# Nanobody mutations against a COQ10 START domain protein

The target was the coenzyme Q-binding protein COQ10 START domain-containing protein from a Deltaproteobacteria bacterium.

Target sequence: MRLFTFILSFIIIQNITYGGELMSPIDTGFDIKSVLPLLNKGELGFVENSKVRPKQVSLFSLIEAKPDKVWEVLTDYEHYPEIFPSVLECKVAKMEGDTTFVDYKLDAVLYSIKYRLKHRHIPDKSIEISVVSGDLKSGEYRYDLYPYEDKTVLIYSIKASATDTSFILKKIVKKQPTMDEAINISTAIITLNNIKDAVKKRAKDNK

Starting nanobody, numbered sequentially like the target: EVQLVESGGGVVQPGGSLRLSCVASRIIVSLSLIAWYRQTPGNQRDWLATIFGGSFTEYADSVKGRFTVSRDNAKNTVYLQMNSLRPEDTALYYCRDVLRAYWGQGTLVTVSS

This is the structural model for those sequences.
Amino acid sequence: MRLFTFILSFIIIQNITYGGELMSPIDTGFDIKSVLPLLNKGELGFVENSKVRPKQVSLFSLIEAKPDKVWEVLTDYEHYPEIFPSVLECKVAKMEGDTTFVDYKLDAVLYSIKYRLKHRHIPDKSIEISVVSGDLKSGEYRYDLYPYEDKTVLIYSIKASATDTSFILKKIVKKQPTMDEAINISTAIITLNNIKDAVKKRAKDNK
Amino acid sequence: EVQLVESGGGVVQPGGSLRLSCVASRIIVSLSLIAWYRQTPGNQRDWLATIFGGSFTEYADSVKGRFTVSRDNAKNTVYLQMNSLRPEDTALYYCRDVLRAYWGQGTLVTVSS
Repeated sequence: MRLFTFILSFIIIQNITYGGELMSPIDTGFDIKSVLPLLNKGELGFVENSKVRPKQVSLFSLIEAKPDKVWEVLTDYEHYPEIFPSVLECKVAKMEGDTTFVDYKLDAVLYSIKYRLKHRHIPDKSIEISVVSGDLKSGEYRYDLYPYEDKTVLIYSIKASATDTSFILKKIVKKQPTMDEAINISTAIITLNNIKDAVKKRAKDNK
Repeated sequence: EVQLVESGGGVVQPGGSLRLSCVASRIIVSLSLIAWYRQTPGNQRDWLATIFGGSFTEYADSVKGRFTVSRDNAKNTVYLQMNSLRPEDTALYYCRDVLRAYWGQGTLVTVSS
């Protein structure tokens, strides 16, 4: 058994003109079924082909659990510090219909940042996430869950600049702006691996 | 668990050199954003240098020209080459993946005659 997730990353540049909003890759006409054999071997990453930043980054990963088990991890906000080590605190502030507002404290290495995110849920299918307030100025994120046999293709999309999360990242992006996409790909890989580990751990604990 | 272990610290005279090592487990350093920091007693940690991707490096002004960060992908190791060392470089040195919440024990560098 390998110690690390085998990562097979493909960058596909698509010429898409849009209004600057985050889009689900499923809704862009992308044929997810055609890439399922590759997902058995690793993750797939996509970067939006646009002249305007921030560019959308989407990462596809196959999780060995049904969508409802993945959903339980994704929506367990009060336990996010146990799932995502960089999340120091995570608390549900309020709930309005399908939307949950969550307050985060994030480790920014030499300091911490605090912000509120809005999470709009379609159970077992998607979570749309946007910045409400705090130290993050803007950003859109989403999870999409696509069922595949007894498994889930989890898609994590980021349309945000990493410059708000730490001064080191700000320095990197100022010197070389294309690193914003590279940082977001790295963040997405880490995020998906933490989710995989949490799903796996919960499955083990229930046996 | 992910671990980054610092080593290579020691005692060196002013003007001397040391190379610190940061050996990673359960992550791939060539795909990671790794940075070096140092800390003196009673003070916060200071950022020194960062390495990311194929060739991106960046340095704090206080060490630019004297310190060099590098990587050996086969050994899954990041290095900090420290030249022209000064007494004010005496500190506990750490490496960390910028995107992960982890601090190791560090490695002590003492610059003294």

All structures and binding changes came from a computational model that assessed predicted interfaces, and none was measured.

## 1. Ile28 to Gly

Mutating the nanobody's CDR1 residue Ile28 to Gly left computed binding essentially level. Isoleucine had only grazed target Phe4, and glycine made no lasting contact, suggesting that the side chain contributed little. The starting design remained the incumbent.

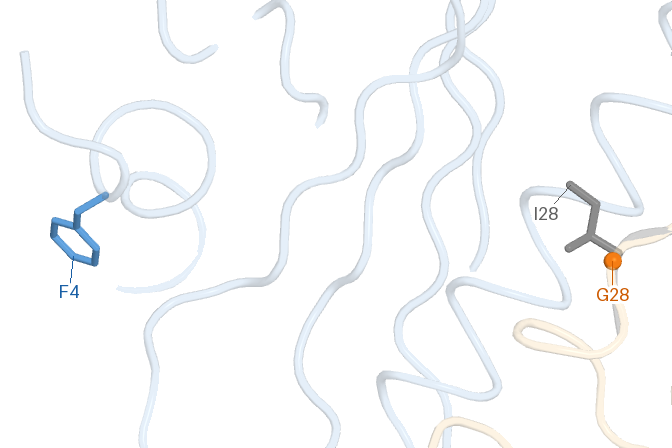
Ile28 to Gly near target Phe4, with the old side chain in gray, the new in orange and target residues in blue. Only one of the repeated predictions is pictured each time, with dashes for its possible hydrogen bonds; only those that persist from model to model count as bonds in the text.

## 2. Ile28 to Val

With Val in place of Ile28, the design scored about even with the incumbent and was not adopted. The faint contact with target Phe4 disappeared, as did the packing of framework Trp47 against target Phe167. Neither seemed important.

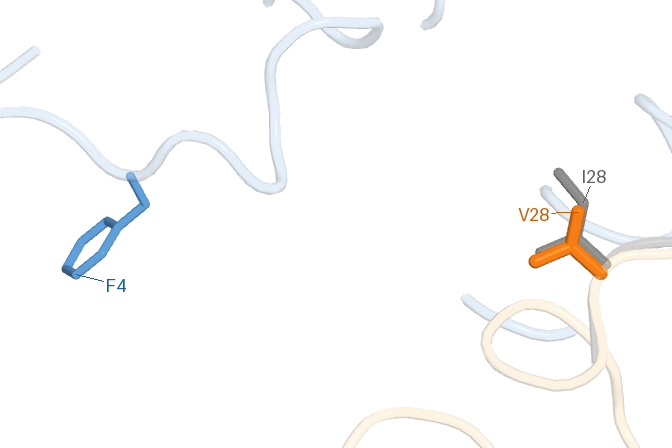
Ile28 to Val near target Phe4.

## 3. Arg26 to Thr

Changing CDR1 Arg26 to Thr was strongly disfavored by the calculation and was dropped. The variant could not be placed reliably on the target. Arginine had merely brushed target Leu3, so the contacts did not explain the result.

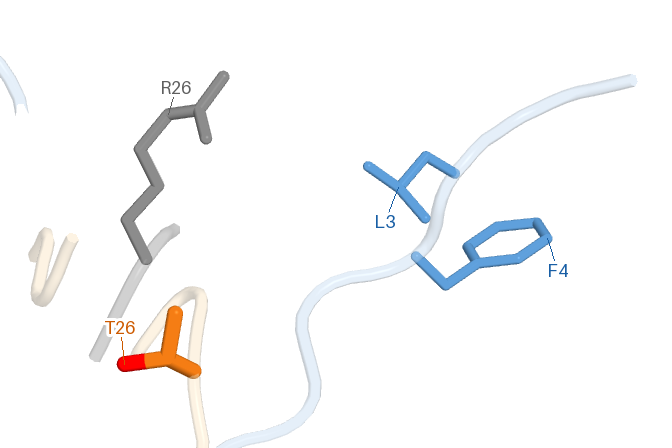
Arg26 to Thr near target Leu3 and Phe4.

## 4. Leu33 to Phe and Ala101 to Ser

Leu33 to Phe in CDR1, together with Ala101 to Ser in CDR3, came out ahead in the prediction and became the incumbent. Leucine had rested on target Ile172, whereas the larger ring also reached Met179, Ala182 and Ile183, a hydrophobic helical surface. Serine kept alanine's contacts with target Pro85 and Asp107, added Ser86, and hydrogen-bonded to Asp107. Fuller nonpolar packing, the new hydrogen bond or both could have accounted for the gain.

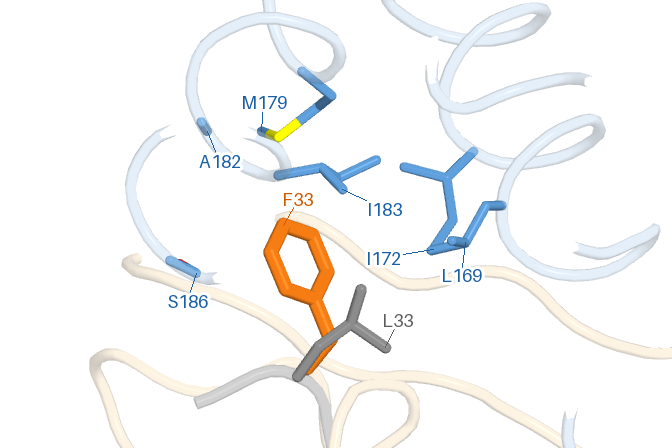
Leu33 to Phe among target Leu169, Ile172, Met179, Ala182, Ile183 and Ser186.

## 5. Phe33 to Tyr

Computed binding fell sharply when Phe33 became Tyr, so phenylalanine stayed. No dependable complex emerged. The ring's neighbors on the target, Ile172, Met179, Ala182 and Ile183, were all nonpolar, and an added hydroxyl may have lacked room or a hydrogen-bonding partner.

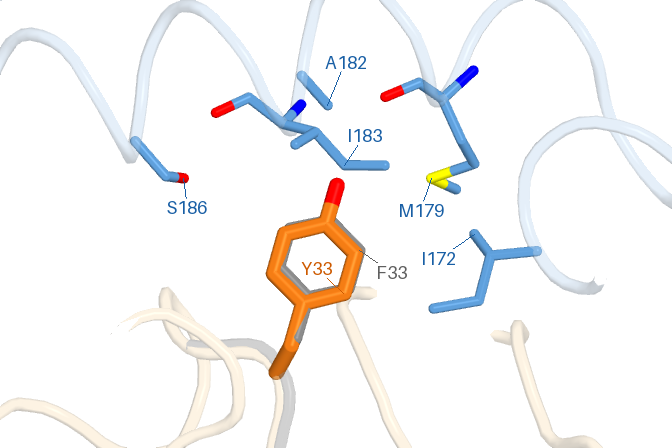
Phe33 to Tyr, overlaid on the incumbent's pose, with target Ile172, Met179, Ala182 and Ile183.

## 6. Thr50 to Tyr and Leu99 to Asn

The pairing of CDR2 Thr50 to Tyr with CDR3 Leu99 to Asn scored far below the incumbent and was discarded. Its binding geometry was uncertain. Threonine had lightly touched target Ile168 and Ile172, while leucine had lain against Leu169, Ile183, Ser186 and Ile190. Tyrosine could have crowded the former site, or a polar amide could have suited the largely hydrophobic latter site poorly.

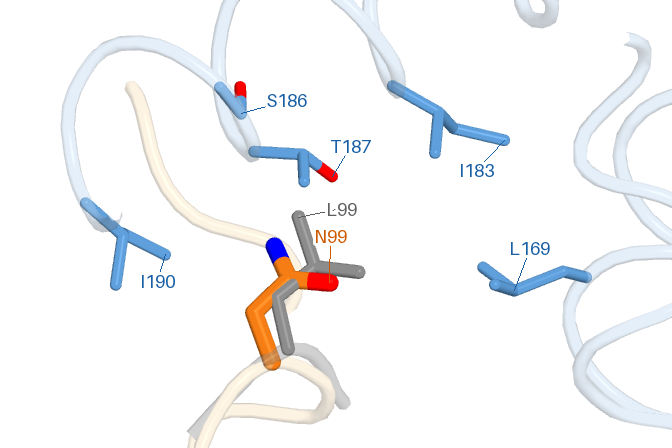
Leu99 to Asn, overlaid on the incumbent's pose, with target Leu169, Ile183, Ser186 and Ile190.

## 7. Phe56 to Val and Arg96 to Met

Phe56 to Val in CDR2, combined with Arg96 to Met in CDR3, was computed to be unfavorable and was not kept. Phenylalanine had covered target Ile172, Lys175 and Met179, but valine reached only Met179. Methionine preserved arginine's packing on target Val109 but, being uncharged, lost the salt bridge to Asp107. Neighboring contacts also shifted, with framework Arg45 meeting target Leu110 and CDR3 Val98 leaving target Ile168. Either mutation could have caused the decline.

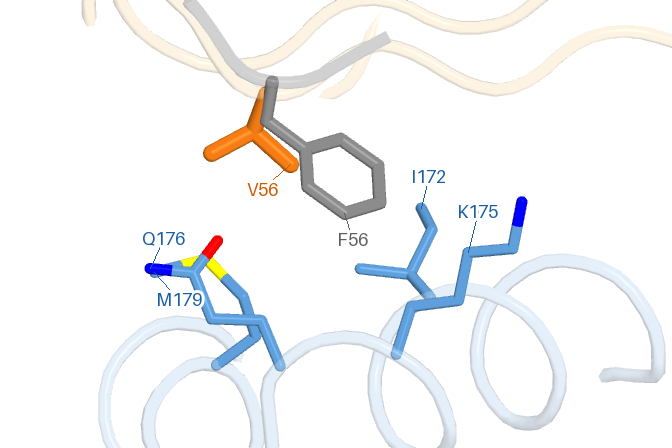
Phe56 to Val beside target Ile172, Lys175, Gln176 and Met179.

## 8. Phe33 to Trp

Replacing Phe33 with Trp put the design far behind in the prediction, and the incumbent stood. The model found no convincing arrangement for the complex. As with tyrosine, the site around target Ile172 and Ile183 apparently resisted a ring larger and more polar than phenylalanine's.

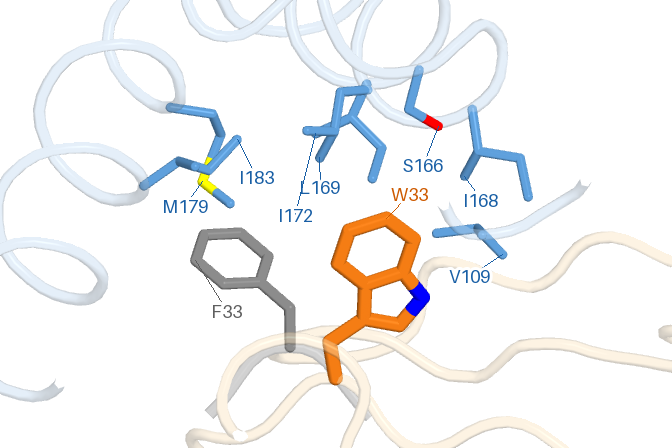
Phe33 to Trp with target residues including Ile168, Leu169, Ile172, Met179 and Ile183.

## 9. Val98 to Gly

The calculation heavily disfavored Val98 to Gly, which was set aside. Valine had nestled against target Ile168 and Leu169, whereas glycine only skimmed Val109. The nanobody's Trp47, Phe56 and Leu99 also lost contact with target Phe167, Lys175 and Leu169, respectively. Removing the side chain probably left a hydrophobic gap and may have loosened CDR3.

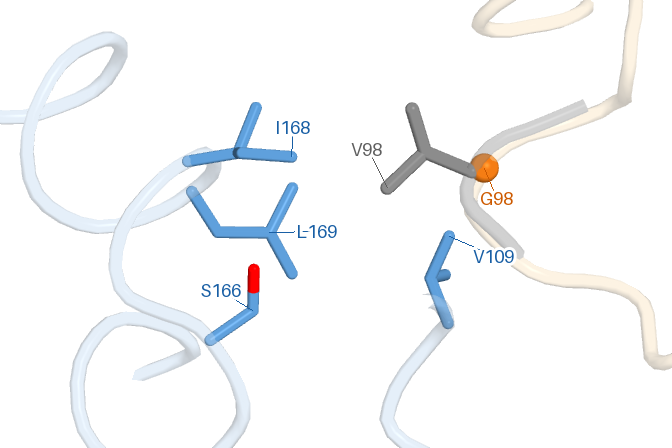
Val98 to Gly near target Val109, Ser166, Ile168 and Leu169.

## 10. Leu99 to Val

Leu99 to Val scored far below the incumbent, so leucine was retained. The variant had no trustworthy placement. Although still hydrophobic, valine is shorter and branches nearer the backbone, so it probably could not span target Leu169, Ile183, Ser186 and Ile190. Shape appeared to matter here along with nonpolar character.

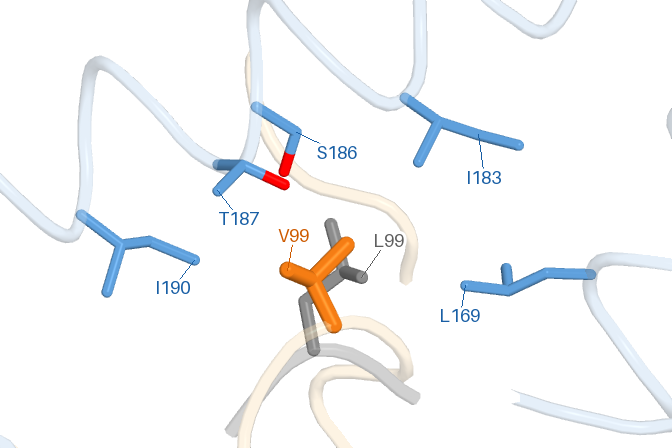
Leu99 to Val among target Leu169, Ile183, Ser186, Thr187 and Ile190.

## 11. Phe52 to Tyr

Exchanging CDR2 Phe52 for Tyr was computed to be highly unfavorable, and the incumbent was unchanged. The predicted docking became unreliable. Phenylalanine had pressed against target Met179 and Ala182, whose side chains offered little to a hydroxyl and may have left no space for one.

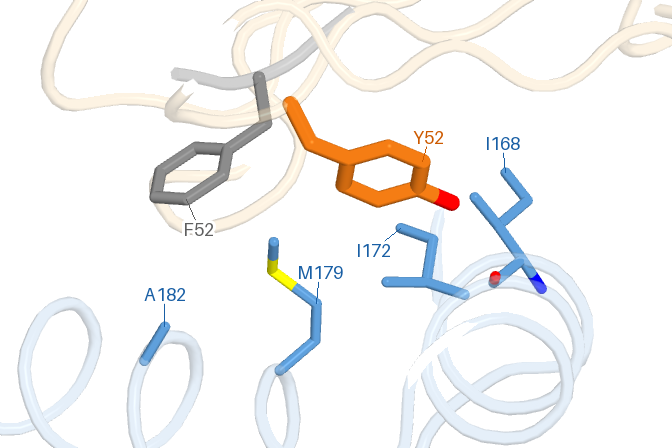
Phe52 to Tyr, overlaid on the incumbent's pose, with target Ile168, Ile172, Met179 and Ala182.

## 12. Glu58 to Asp

Computed binding went up when CDR2 Glu58 became Asp, and this variant took over as the incumbent. Aspartate kept the salt bridges to target Lys171 and Lys175, while its packing moved from Lys171 to Lys175. The shorter acid may have held its charge in a better position. The gain came even though the nanobody's Tyr37, Trp47 and Val98 lost contact with target Ile168, Phe167 and Leu169, respectively.

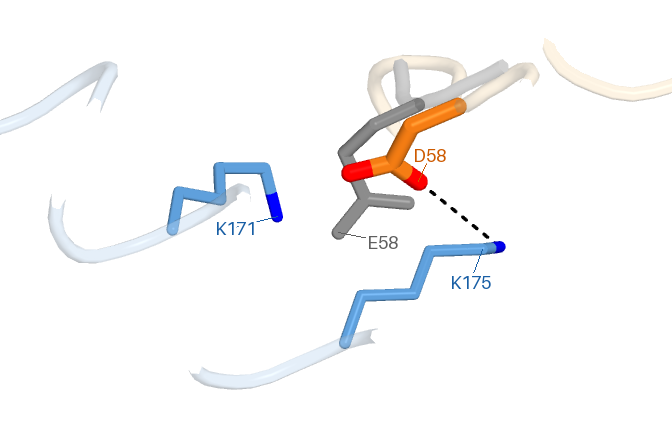
Glu58 to Asp beside target Lys171 and Lys175.

## 13. Asp58 to Ser

Asp58 to Ser came out far behind in the prediction and was not carried forward. No credible bound structure was obtained. Neutral serine could not replace the salt bridges to target Lys171 and Lys175, suggesting that the negative charge shared by glutamate and aspartate was important.

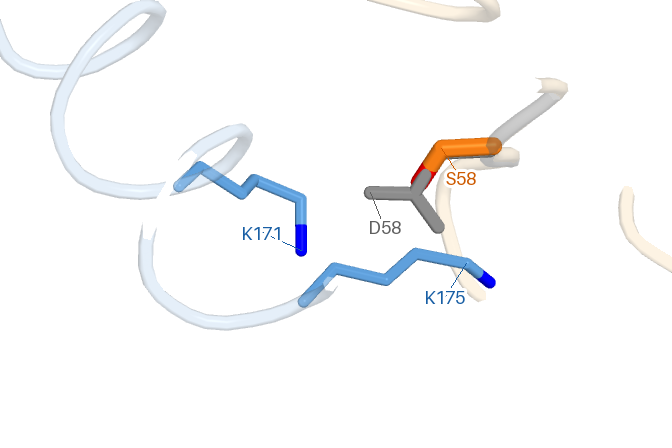
Asp58 to Ser, overlaid on the incumbent's pose, with target Lys171 and Lys175.

## 14. Thr57 to Arg

The calculation favored CDR2 Thr57 to Arg, making this design the incumbent. Threonine had formed a backbone hydrogen bond with target Lys175, whereas arginine made only glancing contact with that residue. The contacts offered no explanation for the improvement.

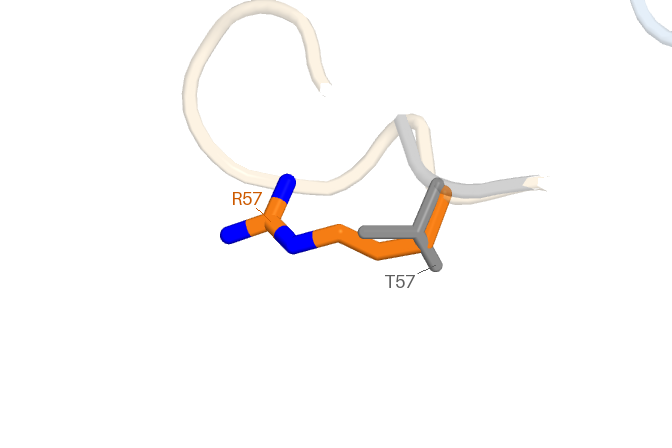
Thr57 to Arg, with no target residue near enough to be drawn.

## 15. Phe56 to His

With Phe56 changed to His, computed binding dropped steeply, and the mutation was rejected. The model could not settle on a bound position. Phenylalanine had spread across target Ile172, Lys175, Gln176 and Met179. Histidine's smaller, more polar ring probably covered this surface less well, consistent with the reduced reach of valine in step 7.

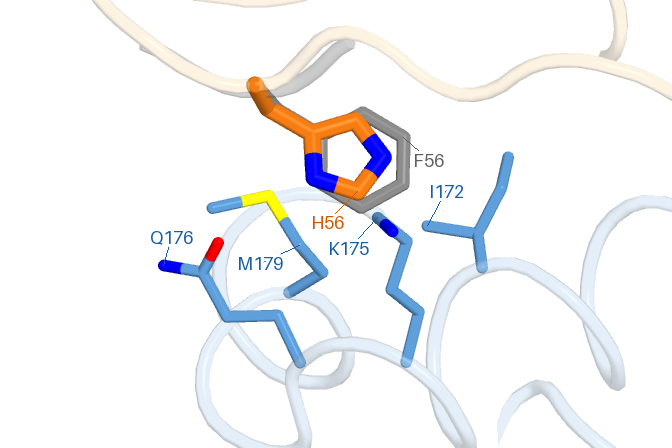
Phe56 to His, overlaid on the incumbent's pose, with target Ile172, Lys175, Gln176 and Met179.

## 16. Leu31 to Tyr and Phe52 to Val

Together, CDR1 Leu31 to Tyr and CDR2 Phe52 to Val scored far below the incumbent, which stayed in place. Tyrosine, like leucine, only grazed target Ser186. Valine kept phenylalanine's contact with target Met179 but lost Ala182. The nanobody's Tyr37 and Val98 regained target Ile168 and Leu169, while its Thr50, Phe56 and Asp58 lost packing against target Ile172, Met179 and Lys175, respectively. Looser CDR2 packing was a plausible cause, although the mutations were not tested separately.

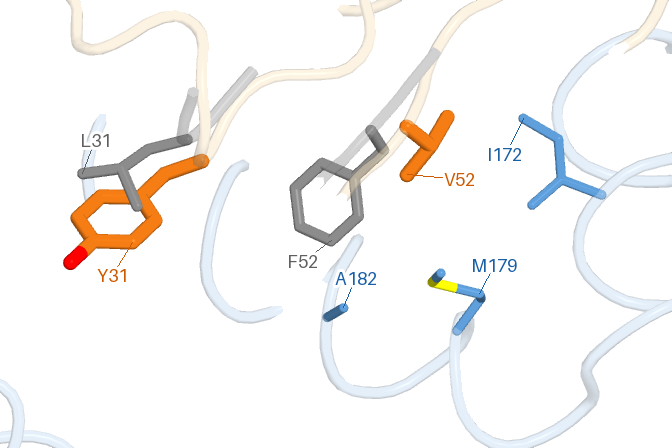
Phe52 to Val and Leu31 to Tyr, with target Ile172, Met179 and Ala182.

## What the predictions favored

The best design came from step 14 and carried Leu33 to Phe, Thr57 to Arg, Glu58 to Asp and Ala101 to Ser. Its computed binding was far above that of the start, and its interface was modelled with confidence.

Final sequence: EVQLVESGGGVVQPGGSLRLSCVASRIIVSLSFIAWYRQTPGNQRDWLATIFGGSFRDYADSVKGRFTVSRDNAKNTVYLQMNSLRPEDTALYYCRDVLRSYWGQGTLVTVSS

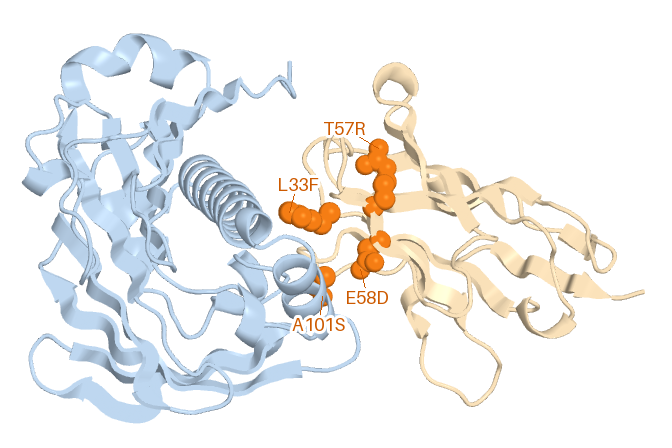
The final complex, with the target in pale blue, the nanobody in pale orange and the mutated side chains as orange spheres.

The predictions favored closely fitted hydrophobic side chains against the target's helical surface. The nanobody's Phe33, Phe52 and Phe56 gathered around target Met179, collectively reaching Ile172, Ala182 and Ile183. Its Val98 covered target Ile168, and its Leu99 spanned Leu169, Ile183, Ser186 and Ile190. Framework Tyr37 and Trp103 met target Val109 and Leu110, and Trp47 met Ile168 and Lys171, though these framework positions were never varied.

The target's charged residues were matched by complementary partners. Lys171 and Lys175 called for an acid at nanobody position 58, preferably Asp. Target Asp107 paired with Arg96 and Ser101, neither of which was tested alone. Arg26 and Arg57 were preferred to threonine for reasons the contacts did not reveal, while position 28 tolerated smaller residues.

In the nanobody, the predictions argued against adding a hydroxyl to Phe33 or Phe52, enlarging Phe33 to Trp, making Phe56 smaller and more polar, shortening Val98 or Leu99, and removing the negative charge at position 58.